# Editing a minibinder against a Fusobacterium filamentous hemagglutinin domain protein

The target is a filamentous hemagglutinin N-terminal domain-containing protein from Fusobacterium.

Target sequence: PIVNVSTPNHRGISVNEFLEYNIGKEGQVLNNADNVGRSHLAGLIHANPNLAPNQAANLIVLQVNGSNRSQIEGYLEALSREKVDVILSNENGLYINNGGTINIKNFTTTTGKVSLKDGDIVGIDVEKGRIAIGPKGLDVSNANYVEFLSKTLELA

Starting binder: MKKFTLKFKVDKEIDVSKYLPNATKIEQDGNEVTVYGDDLSATLEEIGKNQDKFIPLNSIEIEFD

Every structure and effect described here is a computational prediction, with no experimental test behind it.

## 1. What does proline do at position 64?

F64->P gives a poorer predicted binder. F64, on the binder's fourth strand, rests against the target's V140 and forms a backbone hydrogen bond with its N144. The variant has no reliable pose, but proline lacks both the aromatic ring and a backbone NH, so it probably suits this strand pairing badly.

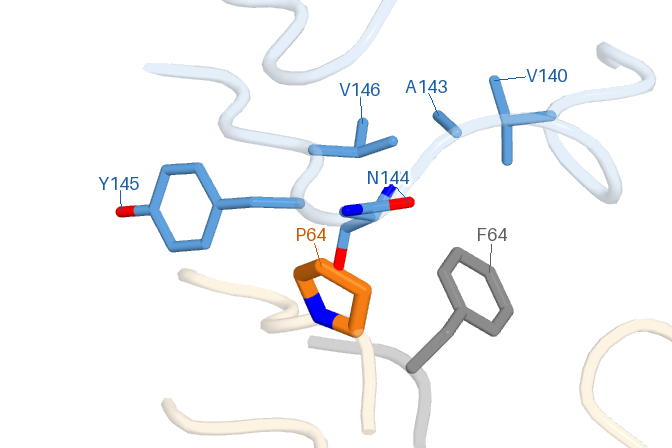
F64->P overlaid on the earlier pose near the target's V140 and N144, with the old side chain gray, the new one orange and target residues blue. Only one of the repeated predictions is pictured each time, with dashes for its possible hydrogen bonds; the discussion ignores those that don't recur across predictions.

## 2. How do aromatic edits at 48 and 64 fare?

G48->F + F64->W is expected to hurt. G48, in the binder's helix, only grazes the target's L155, while F64 lies against its V140. Both replacements add bulk and might crowd the interface, though neither can be singled out and the variant's placement is uncertain.

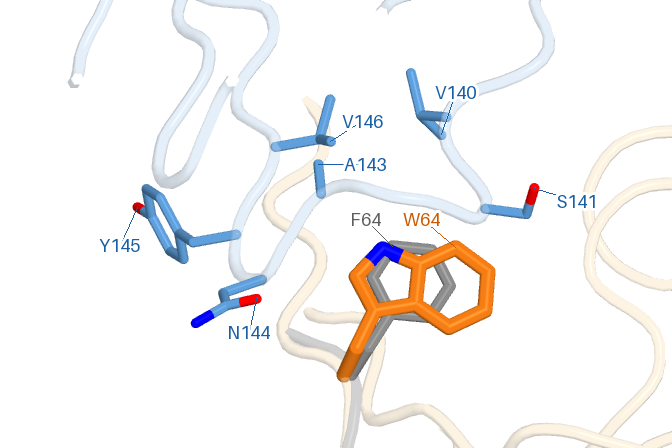
F64->W overlaid on the earlier pose beside the target's V140, S141 and N144.

## 3. What happens with methionine at 51 and tryptophan at 57?

With Q51->M + L57->W, the design is predicted to bind worse. The binder's helical Q51 hydrogen-bonds to the backbone of target L155, and its loop residue L57 meets target L153 through both backbone and side chain. No dependable pose emerges. Methionine cannot replace glutamine's amide, and tryptophan may be too large.

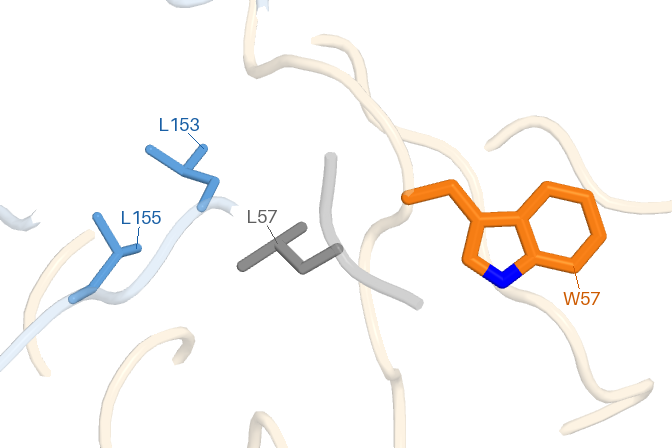
L57->W overlaid on the earlier pose near the target's L153 and L155.

## 4. What does alanine do at position 59?

S59->A makes a poorer predicted binder. S59 sits on the binder's fourth strand, against the target's L149. Alanine removes only a hydroxyl, and with no trustworthy pose for the variant, the contacts leave the result unexplained.

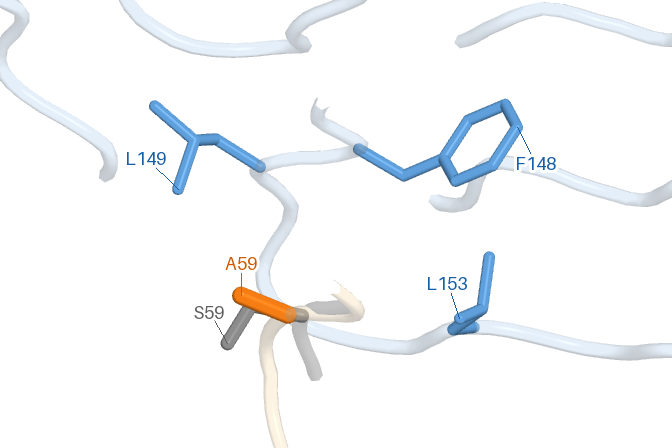
S59->A beside the target's F148, L149 and L153.

## 5. And alanine at position 2?

K2->A is expected to hurt, so the starting sequence remains the working design. From the binder's N-terminal loop, K2 hydrogen-bonds to the backbone of target S141. The variant cannot be placed with confidence, but losing lysine's long reach and amino group may loosen this end of the interface.

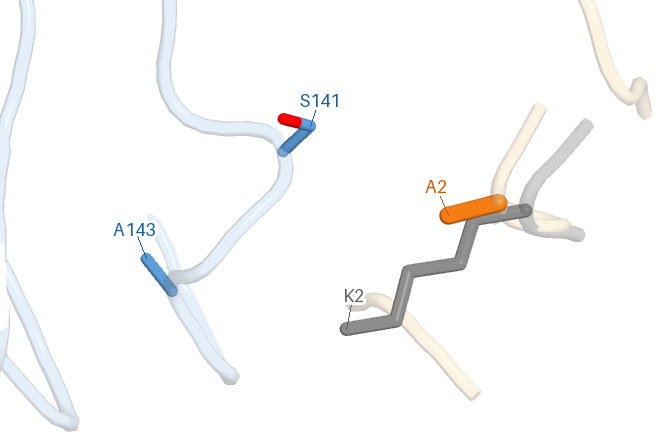
K2->A near the target's S141 and A143.

## 6. How does arginine behave at position 62?

The I62->R variant is predicted to bind worse. The binder's I62 pairs backbone to backbone with the target's V146. Arginine could keep that bond in principle, yet no clear pose results. A charged side chain probably fits poorly beside the valine and the nearby target F148.

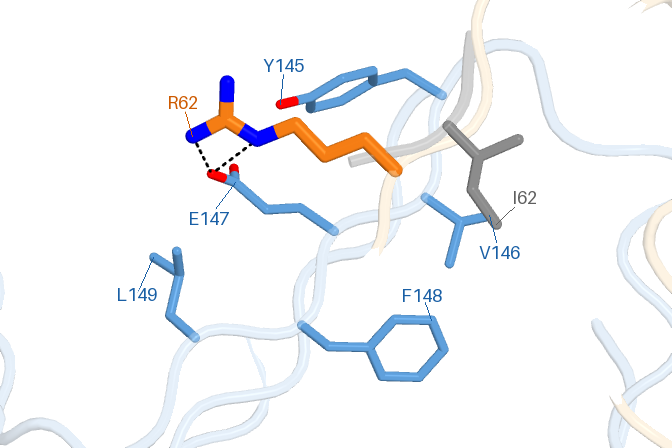
I62->R alongside the target strand from Y145 to L149.

## 7. What does phenylalanine do at position 44?

L44->F gives a better predicted binder and enters the working design. Leucine at this position in the binder's helix barely reaches the target's L155, whereas phenylalanine packs against it. The binder's Q51 also gains a hydrogen bond to the backbone of target L153. The larger ring seems to fill hydrophobic space that leucine leaves open.

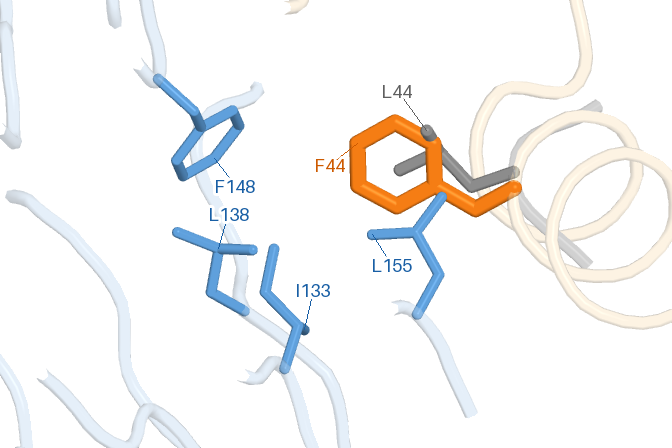
L44->F among the target's I133, L138, F148 and L155.

## 8. What comes of aliphatic swaps at 47 and 62?

I47->V + I62->L is predicted to bind far worse, and has no credible pose. In the working design, helical I47 leans on target L155 and I62 pairs with target V146. Valine shortens the first side chain, while leucine gives up the beta branching that strands favor. Either could contribute.

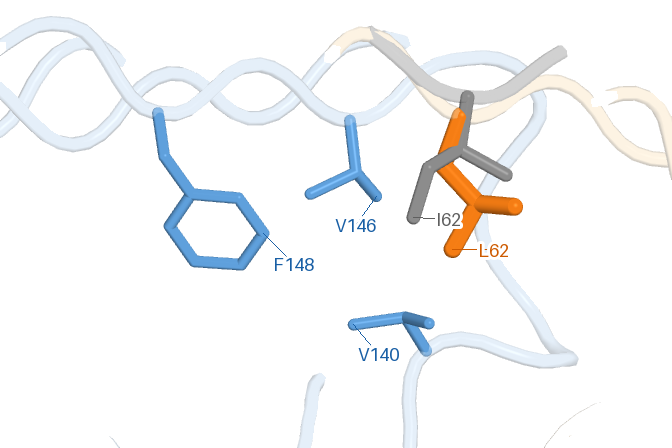
I62->L near the target's V140, V146 and F148.

## 9. What if positions 57 and 60 trade side chains?

L57->I + I60->L yields a poorer predicted binder. On the binder's strand, L60 keeps the backbone bond to target F148 and the packing on target L153, and adds packing on F148. In the loop, however, I57 loses leucine's backbone bond to L153 and its contact with target L155, merely brushing the target's K151 and T152. That loss may outweigh the gain, though the edits are not separated.

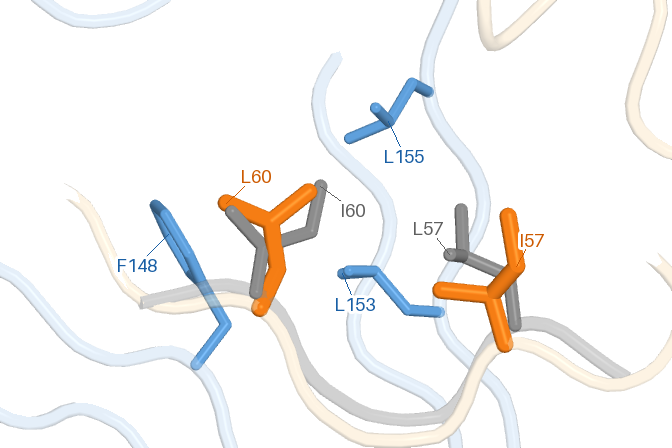
L57->I + I60->L facing the target's F148, L153 and L155.

## 10. How does isoleucine at 57 combine with alanine at 59?

L57->I + S59->A is expected to hurt badly. The binder's original residues touch the target's L153 and L155 from position 57 and its L149 from 59, but the variant finds no settled pose. S59->A is unfavorable alone in round 4, so isoleucine's share is unclear.

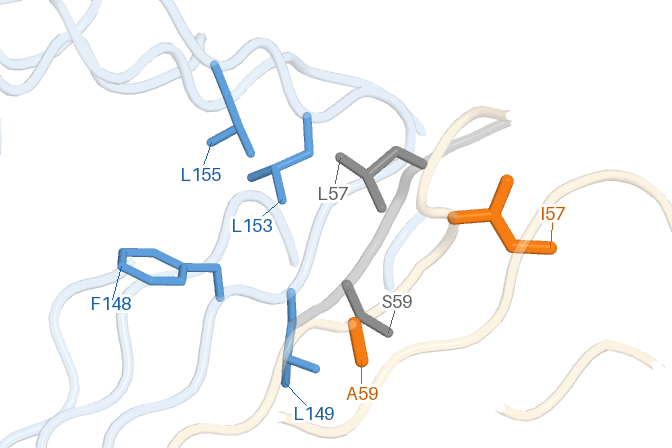
L57->I + S59->A near the target's L149, L153 and L155.

## 11. What about phenylalanine at 58 and serine at 60?

N58->F + I60->S makes a much poorer predicted binder, with no reliable placement. The binder's loop residue N58 forms a backbone bond with target S150 and lies against target K151, while I60 covers target L153. The pair puts a hydrophobic ring by a polar loop and a small polar group by a leucine, both plausible mismatches.

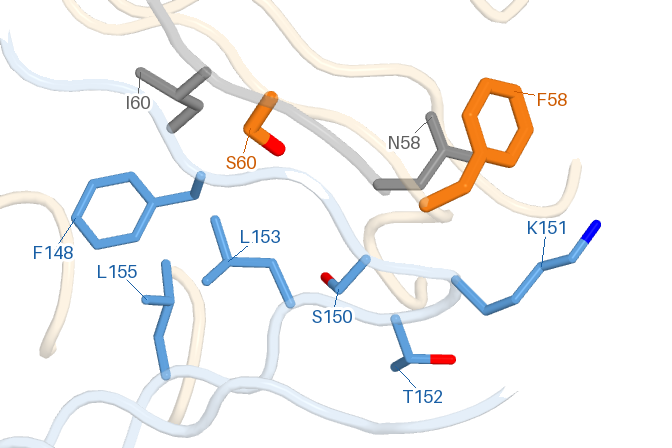
N58->F + I60->S beside the target's F148, S150, K151 and L153.

## 12. What does reversing the charge at 45 do?

With E45->R, the design is predicted to bind worse. E45, in the binder's helix, has no steady contact with the target, and arginine only skims the target's A156. Meanwhile the binder's L57 loses its packing on target L155, which may cost more than that light touch provides here.

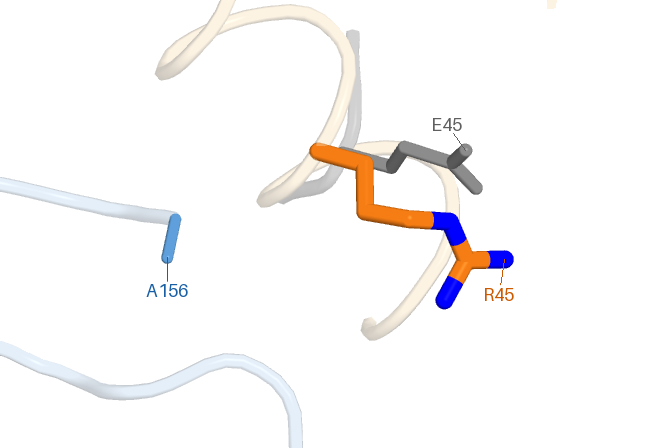
E45->R near the target's A156.

## 13. How do asparagine at 41 and lysine at 61 fare?

S41->N + E61->K is expected to help, and both edits join the working design. In the binder's helix, S41 makes no lasting contact, but N41 hydrogen-bonds to the backbone of target L138. On the binder's strand, K61 lies against the target's Y145 and E147 as glutamate does, without placing a negative charge beside E147.

The binder's F44 also gains packing on target I133, and its I60 on target F148, while S59 loses target L149. The new hydrogen bond and the relief of repulsion are both plausible causes, and neither is tested alone.

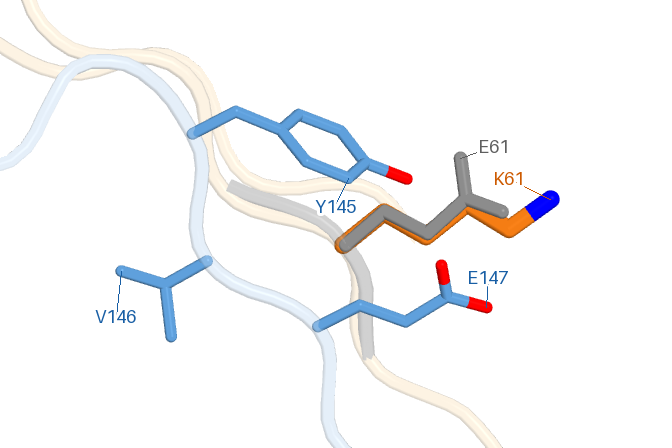
E61->K beside the target's Y145, V146 and E147.

## 14. What follows from valine at 44 and serine at 60?

F44->V + I60->S is predicted to bind far worse. The binder's F44 now nestles among the target's I133, L138, F148 and L155, and its I60 covers F148 and L153. Shrinking both probably strips much of the cover from this hydrophobic patch, although the variant offers no firm pose to inspect.

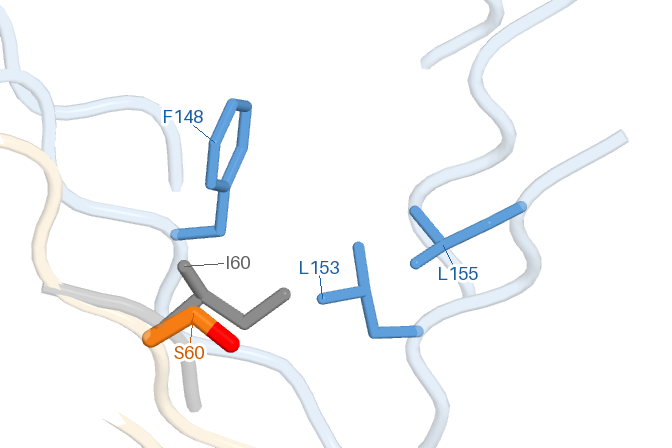
I60->S facing the target's F148, L153 and L155.

## 15. What happens with alanine at 57 and glutamate at 61?

L57->A + K61->E is a poorer predicted binder. The binder's A57 hardly reaches target L153, losing leucine's backbone bond and packing there as well as its contact with target L155. E61 still lies on the target's Y145 and E147, but brings like charges together again. Both changes may count against it.

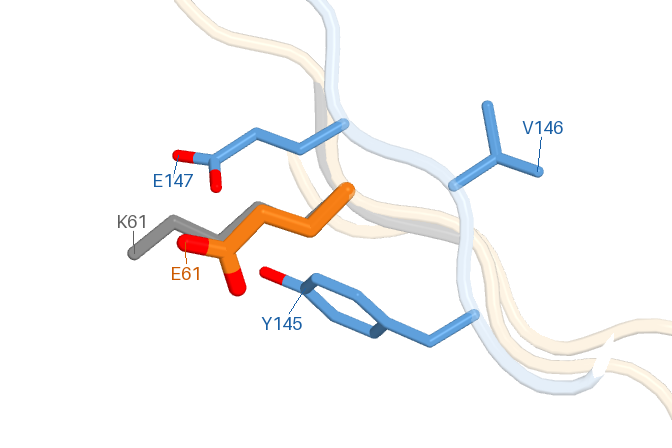
K61->E next to the target's Y145 and E147.

## 16. How does the helix respond to isoleucine at 41 and leucine at 44?

N41->I + F44->L is expected to hurt greatly, and its pose is unresolved. Isoleucine has no amide to reproduce the binder's hydrogen bond from N41 to target L138. Leucine undoes round 7, presumably filling less of the space between the target's I133, F148 and L155.

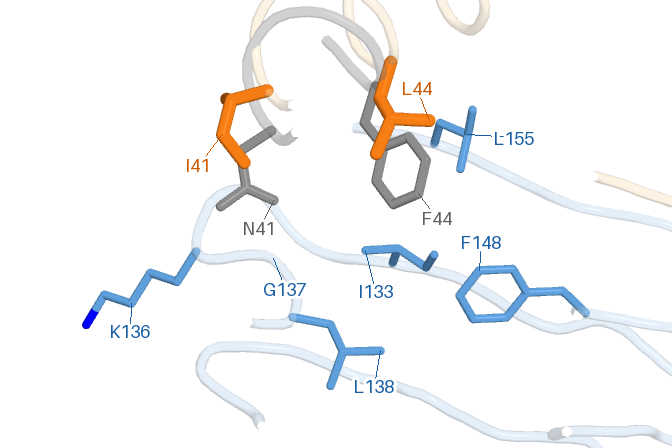
N41->I + F44->L near the target's I133, L138, F148 and L155.

## 17. What about aspartate at 41 and serine at 51?

N41->D + Q51->S gives a far poorer predicted binder, without a convincing pose. Both original binder amides bond to target backbone, N41 at L138 and Q51 at L153 and L155. Aspartate cannot donate a side-chain hydrogen bond as asparagine can, and serine is probably too short to stand in for glutamine.

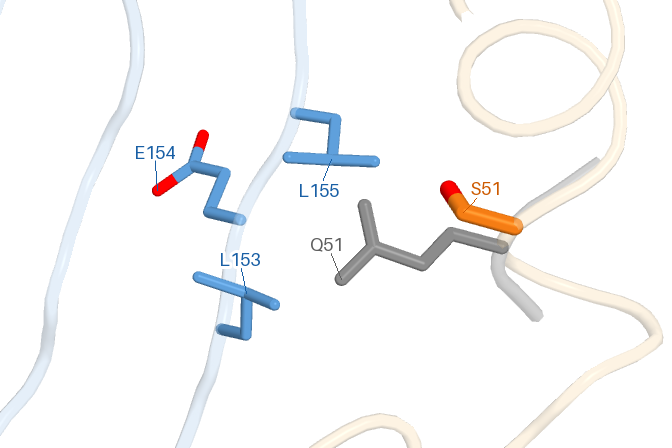
Q51->S near the target's L153, E154 and L155.

## 18. How does arginine at 45 combine with isoleucine at 57?

E45->R + L57->I is predicted to bind better, and both edits are kept. The binder's R45 packs against target A156, which glutamate by now just grazes. I57 retains the backbone bond and packing with target L153, though it gives up target L155, and the binder's I60 loses its packing on target F148.

These contacts only partly explain the gain. Both edits appear in unfavorable variants earlier, so their value seems to depend on each other or on the changes from round 13.

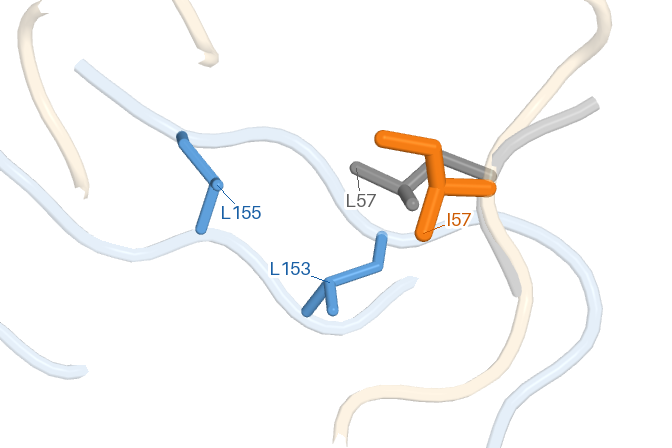
L57->I beside the target's L153 and L155.

## What does this target want from a binder?

The best design carries S41->N + L44->F + E45->R + L57->I + E61->K. It is a far better predicted binder than the start, with a confidently modelled interface.

Final binder: MKKFTLKFKVDKEIDVSKYLPNATKIEQDGNEVTVYGDDLNATFREIGKNQDKFIPINSIKIEFD

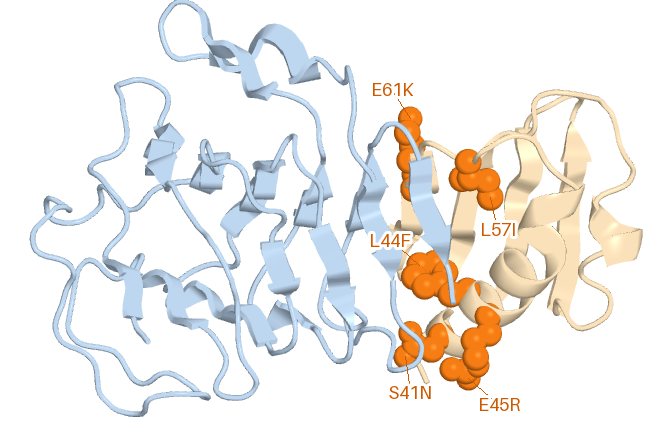
The final complex, with the target pale blue, the binder pale orange and side chains that differ from the start shown as orange spheres.

The predictions favor a binder that pairs with the target's backbone. Binder positions 57, 58, 60, 62 and 64 bond to the target's L153, S150, F148, V146 and N144, respectively. Along this stretch they favor isoleucine at 60 and 62, phenylalanine at 64, and leucine or isoleucine at 57, depending on context.

The binder's helix covers the neighboring hydrophobic patch, with a large aromatic at 44 against the target's I133, L138, F148 and L155, and isoleucine at 47 against L155. Around it, the favored designs have amides at 41 and 51 and lysine at 2 to reach target backbone. They also place lysine at 61 beside target E147 and, in the final context, arginine at 45 against target A156.

The predictions argue against proline at 64, arginine at 62, and alanine at 2 or 59. With less certainty, since these changes come in pairs, they also discourage smaller side chains at 44 or 60, losing the amides at 41 or 51, and a negative charge next to the target's E147.